# Antibody variants against an actinomycete single-stranded DNA-binding protein

Target, single-stranded DNA-binding protein from Actinomycetes (residues unprefixed): MDRNEVLLVGRLSAAVEDRRLPSGDIMTKWRLLVRRRKHGRVGSHTDSIPCVTFDPEAAELVRNLKPRDAMEITGAFRCRVYGPTGAKIWCYQVEVSTVRPLEAELLPQAESLAEPDPPESLWPRPVAYLADAS

Starting antibody Fv (heavy chain H:, light chain L:, each numbered sequentially): VH: QVQLVQSGAEVKKPGASVKVSCKASGYTSTDYSTNWMRQAPGQGLEWMGWINSTTLKTTYADKFQGRVTFTLDTSISTAYMELSRLRSDDTAVYYCARVESDPFGGISEKWGQGTLVTVSS VL: DVVMTQSPLSLPVTLGQPASISCRSSQSLLDEYGNNQLHWYLQKPGQSPQLLIYLADELAWGVPDRFSGSGSGTDFTLKISRVEAEDVGVYYCMQSNEDPNTFGQGTKLEIK

Folding the sequences together gives this model.
């Protein structure tokens, strides 16, 4: 039997985005910042991991967090492929089933991590960004 | 934020060539595609082809094969479409569109403002 | 070439009412990875087209949730749960499963 299990501990990058689906369900998206040591031992690298959830409890928990708040998530790794054969775009995200907020430690000098702006839209939208998170 | 700005309108005679530029600004992925479309006055959209940013591979719709060339200058974030041997039925607004991953694991697609090319006999 | 057929081609709608647009392809748009390579665009008056829905049912960034997409294989539907004045324009479906990529004829949505 196939197995697809993800466990991550990291910090919320920027504000969470909600969308109501036609079913009445809410789709909630965010990025999780996960630190790791670089290969070769000096310094660290931050992985910015896209997350999505359709679970109302997980969504409420993450919605109540602020940028850089810590959490543990469980879920599954998902892949979608867009486009024609020679120009495919490979999209990866973690579909989150559980969120557990953790005690956040403040990192005052680490706030300079950048995150790219979302694509521009013709519709008005209220968004909050941590524009330079990386 | 990402913007695509195309070169200005052009008036050409039959048999000439036109080169339309499409300059991207803002945060940019290293793995994206640039698609080219056109829209004749009062008509629907027509796909012309694409160029991949990483491989520089191109695909052209059959009706344009041999007349169109897509190029990309990554140093200035600019894509180009050149259409040769113009005919009056090439009169259209030409669009570039850039497709890449968005920050949430989905797709971002941004279109330029369009470039009117008028071919008059 | 894959032929994309939209219906209706003209869609007058009363503000606040639902709207539905159909798109049918001449062959399956389900690719080898299980993704439907069918996308919806809106071209508002005087503007460039913009992506609304990709891969049949995924809302593009910033698109209001009153828009939704459904379908698989050859039959696809775009729905607007409550039409607003800013939804006026021409809607296109487009397939990216086969070269050349092809658009439907367009559906003009108008208020009235």
């Amino acid at each position: 039997m196939d197995r697809n299990e993800v466990l991550l501990v990291g910090r919320l990058s920027a504000a969470v985005e909600d969308r109501r689906l036609p079913s009445g369900d809410i789709m909630t998206k965010w990025r999780l910042l996960v630190r790791r040591r670089k290969h070769g031992r000096v310094g660290s690298h931050t992985d910015s991991i896209p997350c999505v959830t359709f679970d109302p409890e997980a969504a409420e928990l993450v919605r109540n967090l602020k940028p850089r708040d810590a959490m543990e998530i469980t879920g599954a790794f998902r892949c979608r492929v867009y486009g024609p054969t020679g120009a495919k775009i490979w999209c990866y995200q973690v579909e989150v089933s559980t969120v557990r907020p953790l005690e956040a430690e403040l990192l005052p000098q680490a706030e300079s991590l950048a995150e790219p702006d979302p694509p521009e839209s013709l519709w008005p939208r209220p968004v909050a960004y941590l524009a330079d998170a990386s | 934020q990402v913007q695509l700005v195309q070169s200005g309108a052009e008036v050409k005679k039959p048999g000439a060539s036109v080169k339309v530029s499409c300059k991207a600004s803002g945060y940019t992925s290293t793995d994206y595609s640039t698609n080219w479309m056109r829209q004749a006055p009062g008509q629907g959209l027509e796909w012309m082809g694409w160029i991949n940013s990483t491989t520089l591979k191109t695909t052209y719709a059959d009706k344009f094969q041999g007349r169109v060339t897509f190029t990309l200058d990554t140093s200035i974030s600019t894509a180009y479409m050149e259409l040769s041997r113009l005919r009056s039925d090439d009169t259209a607004v030409y669009y570039c569109a850039r497709v890449e991953s968005d920050p949430f694991g989905g797709i971002s697609e941004k279109w330029g403002q369009g470039t009117l090319v008028t071919v008059s006999s | 070439d894959v032929v994309m057929t939209q219906s209706p081609l003209s869609l007058p709608v009363t503000l606040g009412q639902p709207a539905s647009i159909s798109c049918r392809s001449s062959q399956s748009l389900l690719d080898e990875y299980g993704n439907n390579q069918l996308h919806w665009y809106l071209q508002k008056p005087g503007q460039s087209p913009q992506l609304l829905i990709y891969l049949a049912d995924e809302l593009a960034w910033g698109v209001p949730d009153r828009f939704s997409g459904s379908g698989s294989g050859t039959d696809f539907t775009l729905k607007i749960s409550r039409v607003e004045a800013e939804d006026v324009g021409v809607y296109y479906c487009m397939q990216s499963n086969e070269d050349p990529n092809t658009f439907g004829q367009g559906t003009k949505l108008e208020i009235k």

All structures and binding effects described here are computed predictions, not measurements.

## The heavy-chain loops

Q: In CDR-H3, H:Phe104 rests against target Lys29 and Trp30, and its backbone hydrogen-bonds to Gln93. Does H:Phe104Tyr improve, impair or maintain binding?

A: It likely maintains predicted binding, so the starting design remains the running best. Tyrosine keeps the same contacts, suggesting that its hydroxyl adds little.

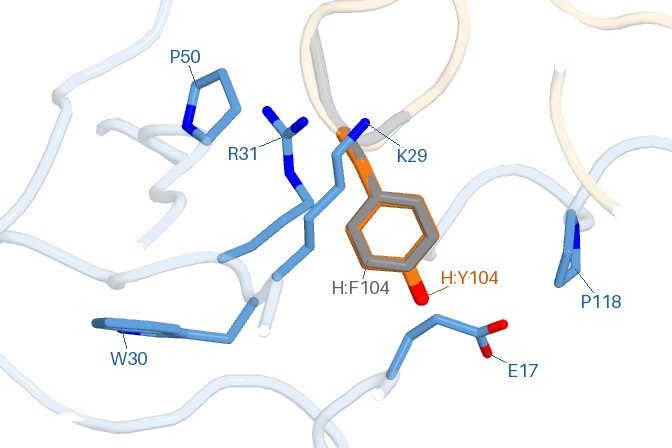
H:Phe104Tyr near target Lys29, Trp30 and Arg31, with the old side chain gray, the new one orange and target residues blue. Dashes in these pictures mark polar contacts in a single prediction; the text counts only contacts that most of the models share.

Q: H:Glu100, also in CDR-H3, grazes target Ile89. Can H:Glu100Arg be regarded as beneficial?

A: Yes, it is predicted to help, and this design becomes the running best. Arginine makes no lasting target contact and H:Asp102 loses its packing against Pro119, so the contacts do not explain the gain.

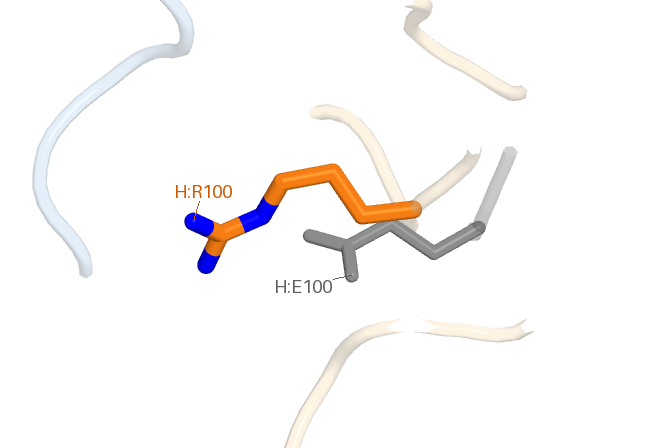
H:Glu100Arg, with no target residue close enough to draw.

Q: H:Ser33 in CDR-H1 has no stable target contact. Does H:Ser33Val compromise binding relative to the running best?

A: No, predicted binding is about equal, and the change is not kept. Valine meets target Ala87 and H:Asn52 gains a hydrogen bond to the Gly86 backbone, apparently without net benefit here.

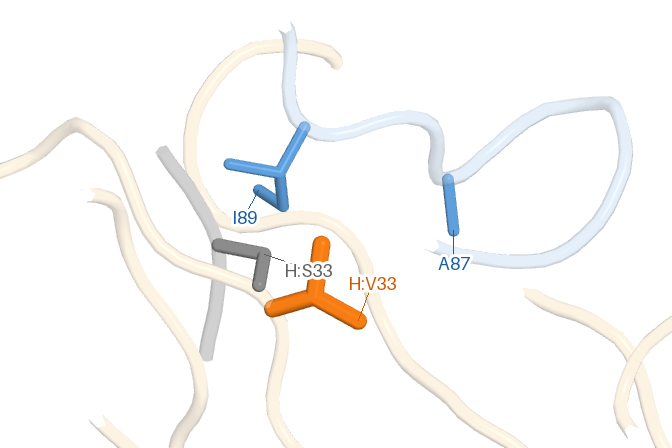
H:Ser33Val beside target Ala87 and Ile89.

## CDR-L3 and the surrounding loops

Q: L:Asn97 in CDR-L3 brushes target Thr85. Would L:Asn97Leu strengthen, weaken or preserve binding?

A: It is expected to weaken binding and is dropped. Leucine likewise only brushes Thr85, while target Lys88 loses a salt bridge to L:Asp31 and gains packing from L:Tyr33. The hydrophobic side chain may find too little surface to bury against.

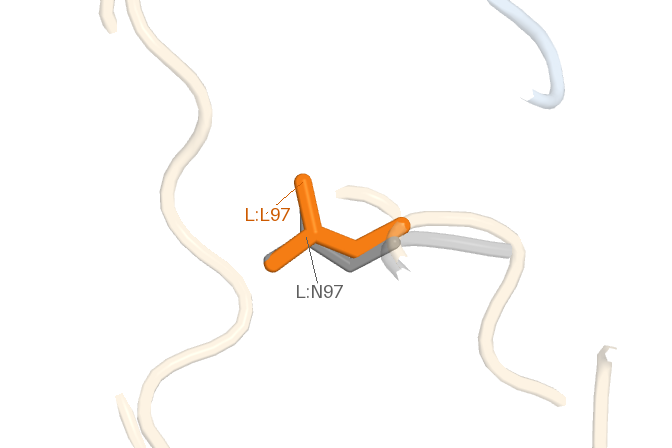
L:Asn97Leu, with the old binder overlaid on the new pose and no target residue near enough to draw.

Q: H:Asp102 in CDR-H3 lightly contacts target Arg31 and Pro119. Is H:Asp102Phe beneficial for engaging the target?

A: No, it is predicted to be strongly detrimental and is discarded. No reliable binding pose emerges. A small acidic residue may suit the loop's shape or the nearby Arg31 better than a bulky ring.

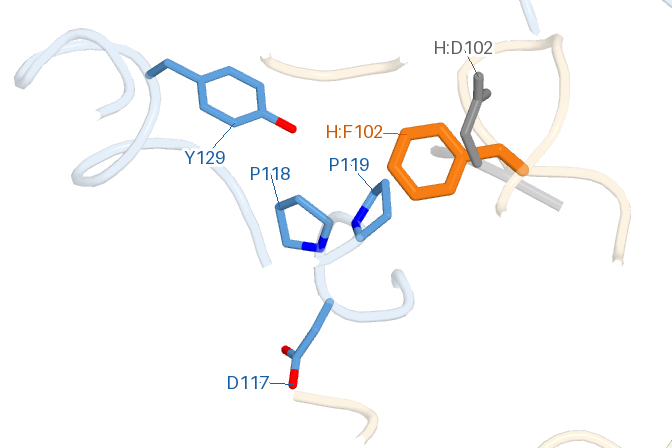
H:Asp102Phe with target Asp117, Pro118, Pro119 and Tyr129.

Q: H:Phe104 now lies against target Glu17, Lys29 and Trp30, still bonded to Gln93. Does H:Phe104Gly compromise binding?

A: Yes, modelled binding suffers, so phenylalanine stays. The pose shifts, and glycine only skims Lys29, Arg31, Pro50 and Gln93. Since tyrosine is tolerated, an aromatic ring probably helps seat this loop on the target's strands.

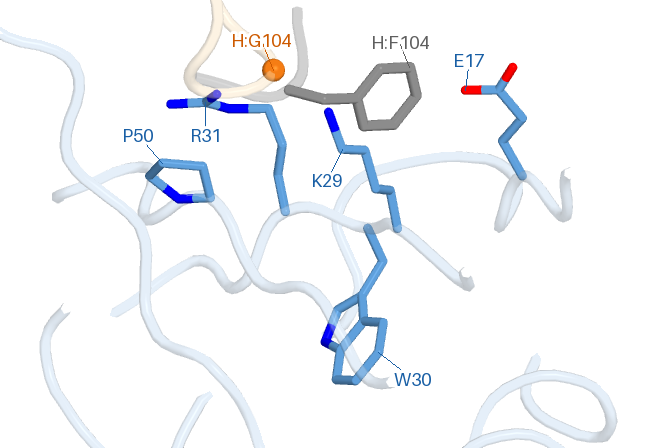
H:Phe104Gly near target Glu17, Lys29 and Trp30.

Q: H:Lys57 in CDR-H2 just reaches target Gly86. Does H:Lys57Leu improve, impair or maintain binding?

A: It likely impairs predicted binding and is set aside. Leucine finds no steady partner, though L:Tyr33 gains packing against target Lys88. The contacts offer no clear cause.

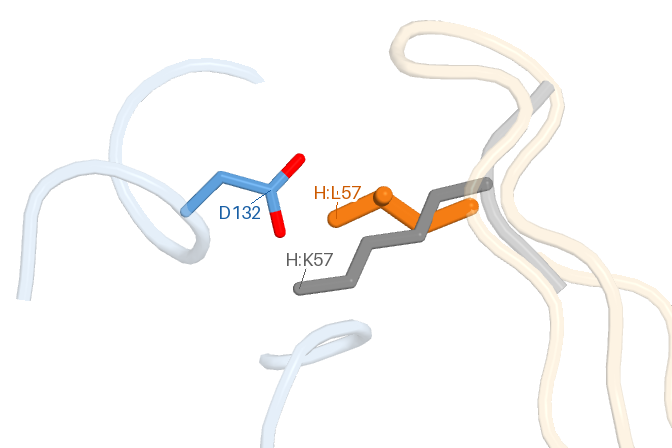
H:Lys57Leu and target Asp132, with the old binder overlaid on the new pose.

Q: L:Asp99 in CDR-L3 grazes target Pro84. Can L:Asp99Leu be considered beneficial?

A: No, it is computed to be detrimental, and aspartate stays. Leucine packs against Pro84, but the binder shifts, so the extra contact may come at the expense of the overall fit.

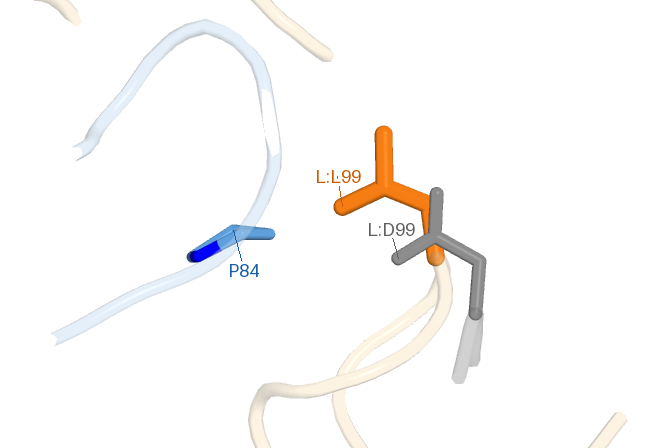
L:Asp99Leu beside target Pro84.

Q: L:Leu55 in CDR-L2 lies along target Arg80, Val81 and Tyr82, with a backbone hydrogen bond to Arg80, while L:Asn97 brushes Thr85. Does L:Leu55Tyr + L:Asn97Glu compromise binding?

A: Yes, severely in the prediction, and neither change is kept. The complex cannot be modelled with confidence. Tyrosine might crowd the target strand, but the two effects cannot be separated.

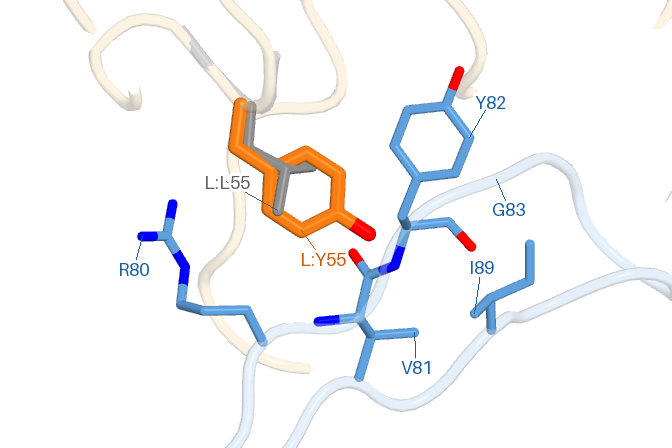
L:Leu55Tyr overlaid on the earlier pose, near target Arg80, Val81 and Tyr82.

Q: H:Asp102 lightly contacts target Arg31 and Pro119, and L:Asp31 in CDR-L1 forms a salt bridge with Lys88. Would H:Asp102Thr + L:Asp31Asn strengthen, weaken or preserve binding?

A: The pair is expected to weaken it greatly and is dropped. There is no trustworthy pose to inspect. Both changes remove a negative charge near a basic target residue, and either could be responsible.

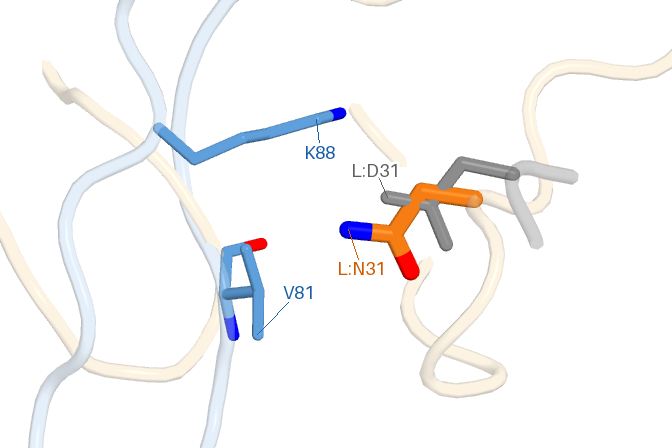
L:Asp31Asn overlaid on the earlier pose, near target Val81 and Lys88.

## Around the target's Pro84 loop

Q: L:Asn101 in CDR-L3 makes marginal contact with target Pro84. Can L:Asn101Leu be regarded as beneficial?

A: Yes, predicted binding improves, making this the running best. Leucine packs against Pro84, and H:Pro103 picks up target Tyr129. A nonpolar side chain plausibly suits the proline ring better than an amide does.

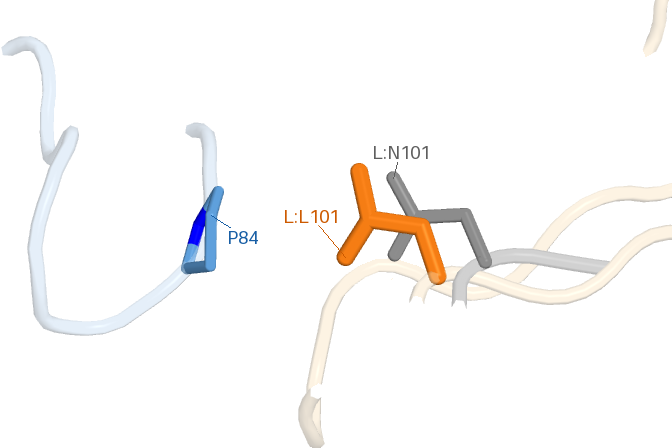
L:Asn101Leu beside target Pro84.

Q: Neither H:Ser33 nor H:Arg100 contacts the target consistently. Does H:Ser33Val + H:Arg100Glu compromise binding?

A: No, it is a predicted improvement, and both changes carry forward. Valine meets target Ala87, and the restored glutamate grazes Ile89. H:Trp50 gains packing against Pro84 and H:Asn52 bonds to the Gly86 backbone, while losses include the L:Asp31 salt bridge. Earlier, valine alone makes no difference and arginine outranks glutamate, so the benefit seems to depend on the combination or on the newly present L:Leu101.

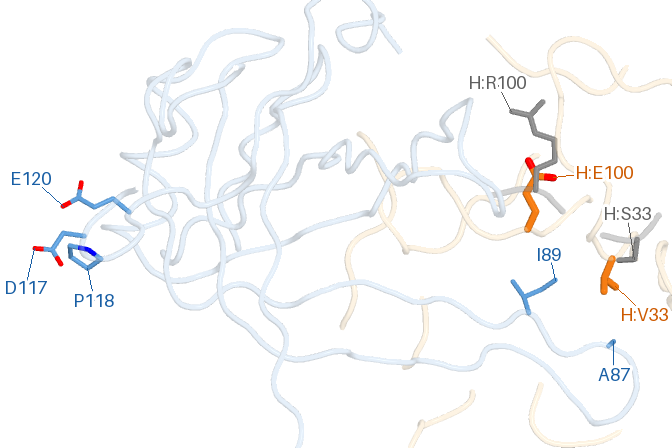
H:Ser33Val + H:Arg100Glu with target Ala87, Ile89, Asp117, Pro118 and Glu120.

Q: L:Asp31 now only brushes target Val81, and L:Asp99 skims Pro84 and Thr85. Does L:Asp31Met + L:Asp99Tyr improve, impair or maintain binding?

A: It likely impairs modelled binding, so both aspartates stay. Methionine packs against Val81, and tyrosine against Pro84 with a hydrogen bond to the Thr85 backbone, but H:Trp50 loses Pro84. Added bulk or lost charge at L:99 would also fit the leucine result there, though neither change is isolated here.

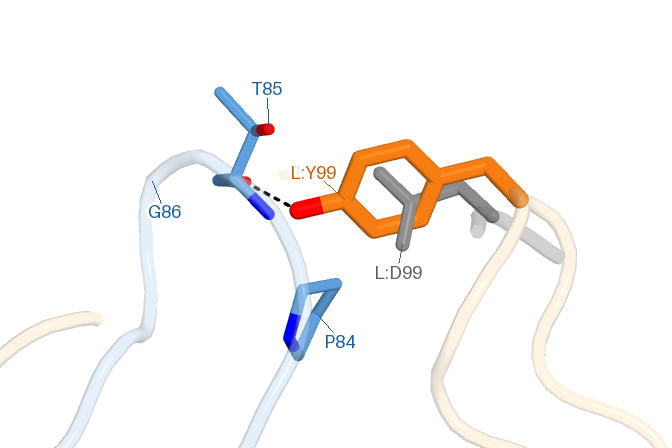
L:Asp99Tyr near target Pro84, Thr85 and Gly86, with the old binder overlaid on the new pose.

Q: H:Gly105 in CDR-H3 lightly contacts target Pro50, Cys91, Tyr92 and Gln93, while L:Ser96 in CDR-L3 grazes Gly83 and Pro84. Is H:Gly105Arg + L:Ser96Gln beneficial?

A: No, it is predicted to be highly detrimental and is discarded. Glutamine bonds to Tyr82 and packs against it and Pro84, while arginine just reaches Pro126. The pose moves, and H:Pro103 and H:Phe104 lose their backbone hydrogen bonds to the target. One or both sites probably lack room for a longer side chain.

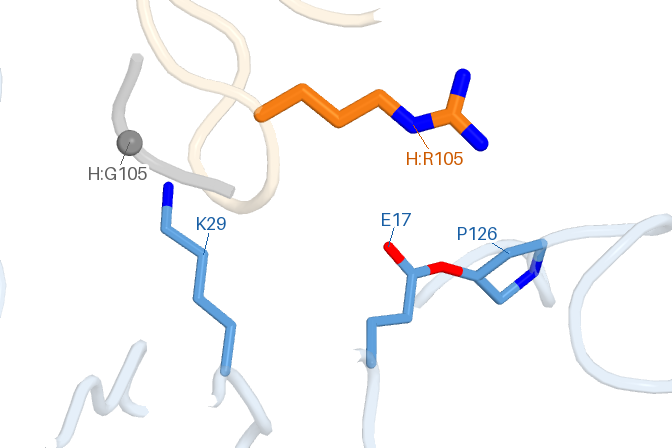
H:Gly105Arg near target Glu17, Lys29 and Pro126, with the old binder overlaid on the new pose.

## The CDR-L2 edge

Q: L:Trp61 in CDR-L2 rests against target Glu17. Does L:Trp61Asp compromise binding relative to the running best?

A: No, it is a computed improvement and is kept. Aspartate gives up that packing and only brushes Arg19. A negative charge may be welcome near this arginine, although no salt bridge appears.

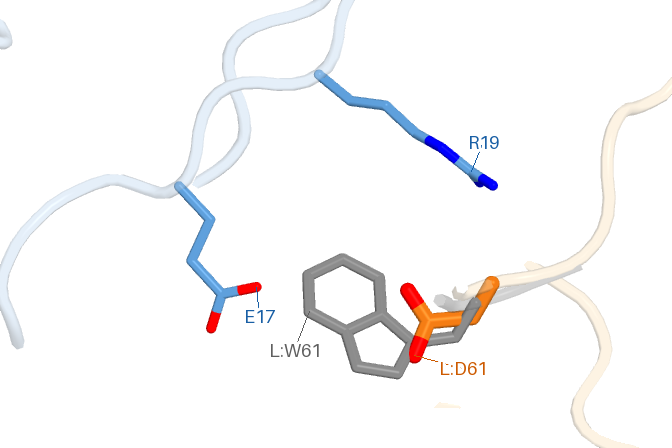
L:Trp61Asp near target Glu17 and Arg19.

## The whole interface

The best design overall differs from the start by H:Ser33Val + L:Trp61Asp + L:Asn101Leu. Its predicted binding is far better, and its interface is modelled with confidence.

Final sequence: VH: QVQLVQSGAEVKKPGASVKVSCKASGYTSTDYVTNWMRQAPGQGLEWMGWINSTTLKTTYADKFQGRVTFTLDTSISTAYMELSRLRSDDTAVYYCARVESDPFGGISEKWGQGTLVTVSS VL: DVVMTQSPLSLPVTLGQPASISCRSSQSLLDEYGNNQLHWYLQKPGQSPQLLIYLADELADGVPDRFSGSGSGTDFTLKISRVEAEDVGVYYCMQSNEDPLTFGQGTKLEIK

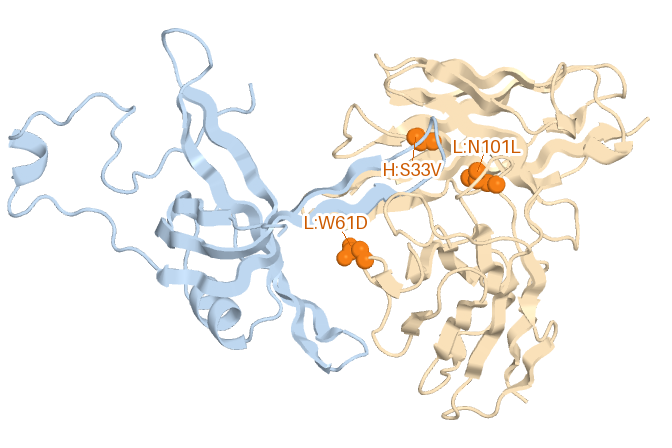
The final complex, with the target pale blue, the binder pale orange and side chains that differ from the start as orange spheres.

The predictions favor a binder that surrounds target Tyr82 with nonpolar and ring side chains (H:Val99, H:Ile107, L:His39, L:Tyr54, L:Leu55) and hydrogen-bonds to it through H:Glu109. Nearby, L:Gln37 bonds to the target backbone and acidic L:Glu58 pairs with Arg80. Most of these positions are never varied, so their roles are inferred from contacts.

On the adjoining target loop, the favored arrangement puts hydrophobic L:Leu101 against Pro84, and H:Val33 and H:Trp50 against Ala87. CDR-H3 does best with an aromatic ring at H:104 and intact backbone bonds to target Arg31 and Gln93. Near target Arg19, which light-chain backbone bonds hold, aspartate is preferred to tryptophan at L:61.

The predictions disfavor leucine at H:57, L:97 and L:99, phenylalanine at H:102 and glycine at H:104. Paired changes also suggest, less directly, keeping L:Leu55, L:Asp31 and the small H:Gly105 and L:Ser96. Extra local contacts are not favored when they come with a displaced binder.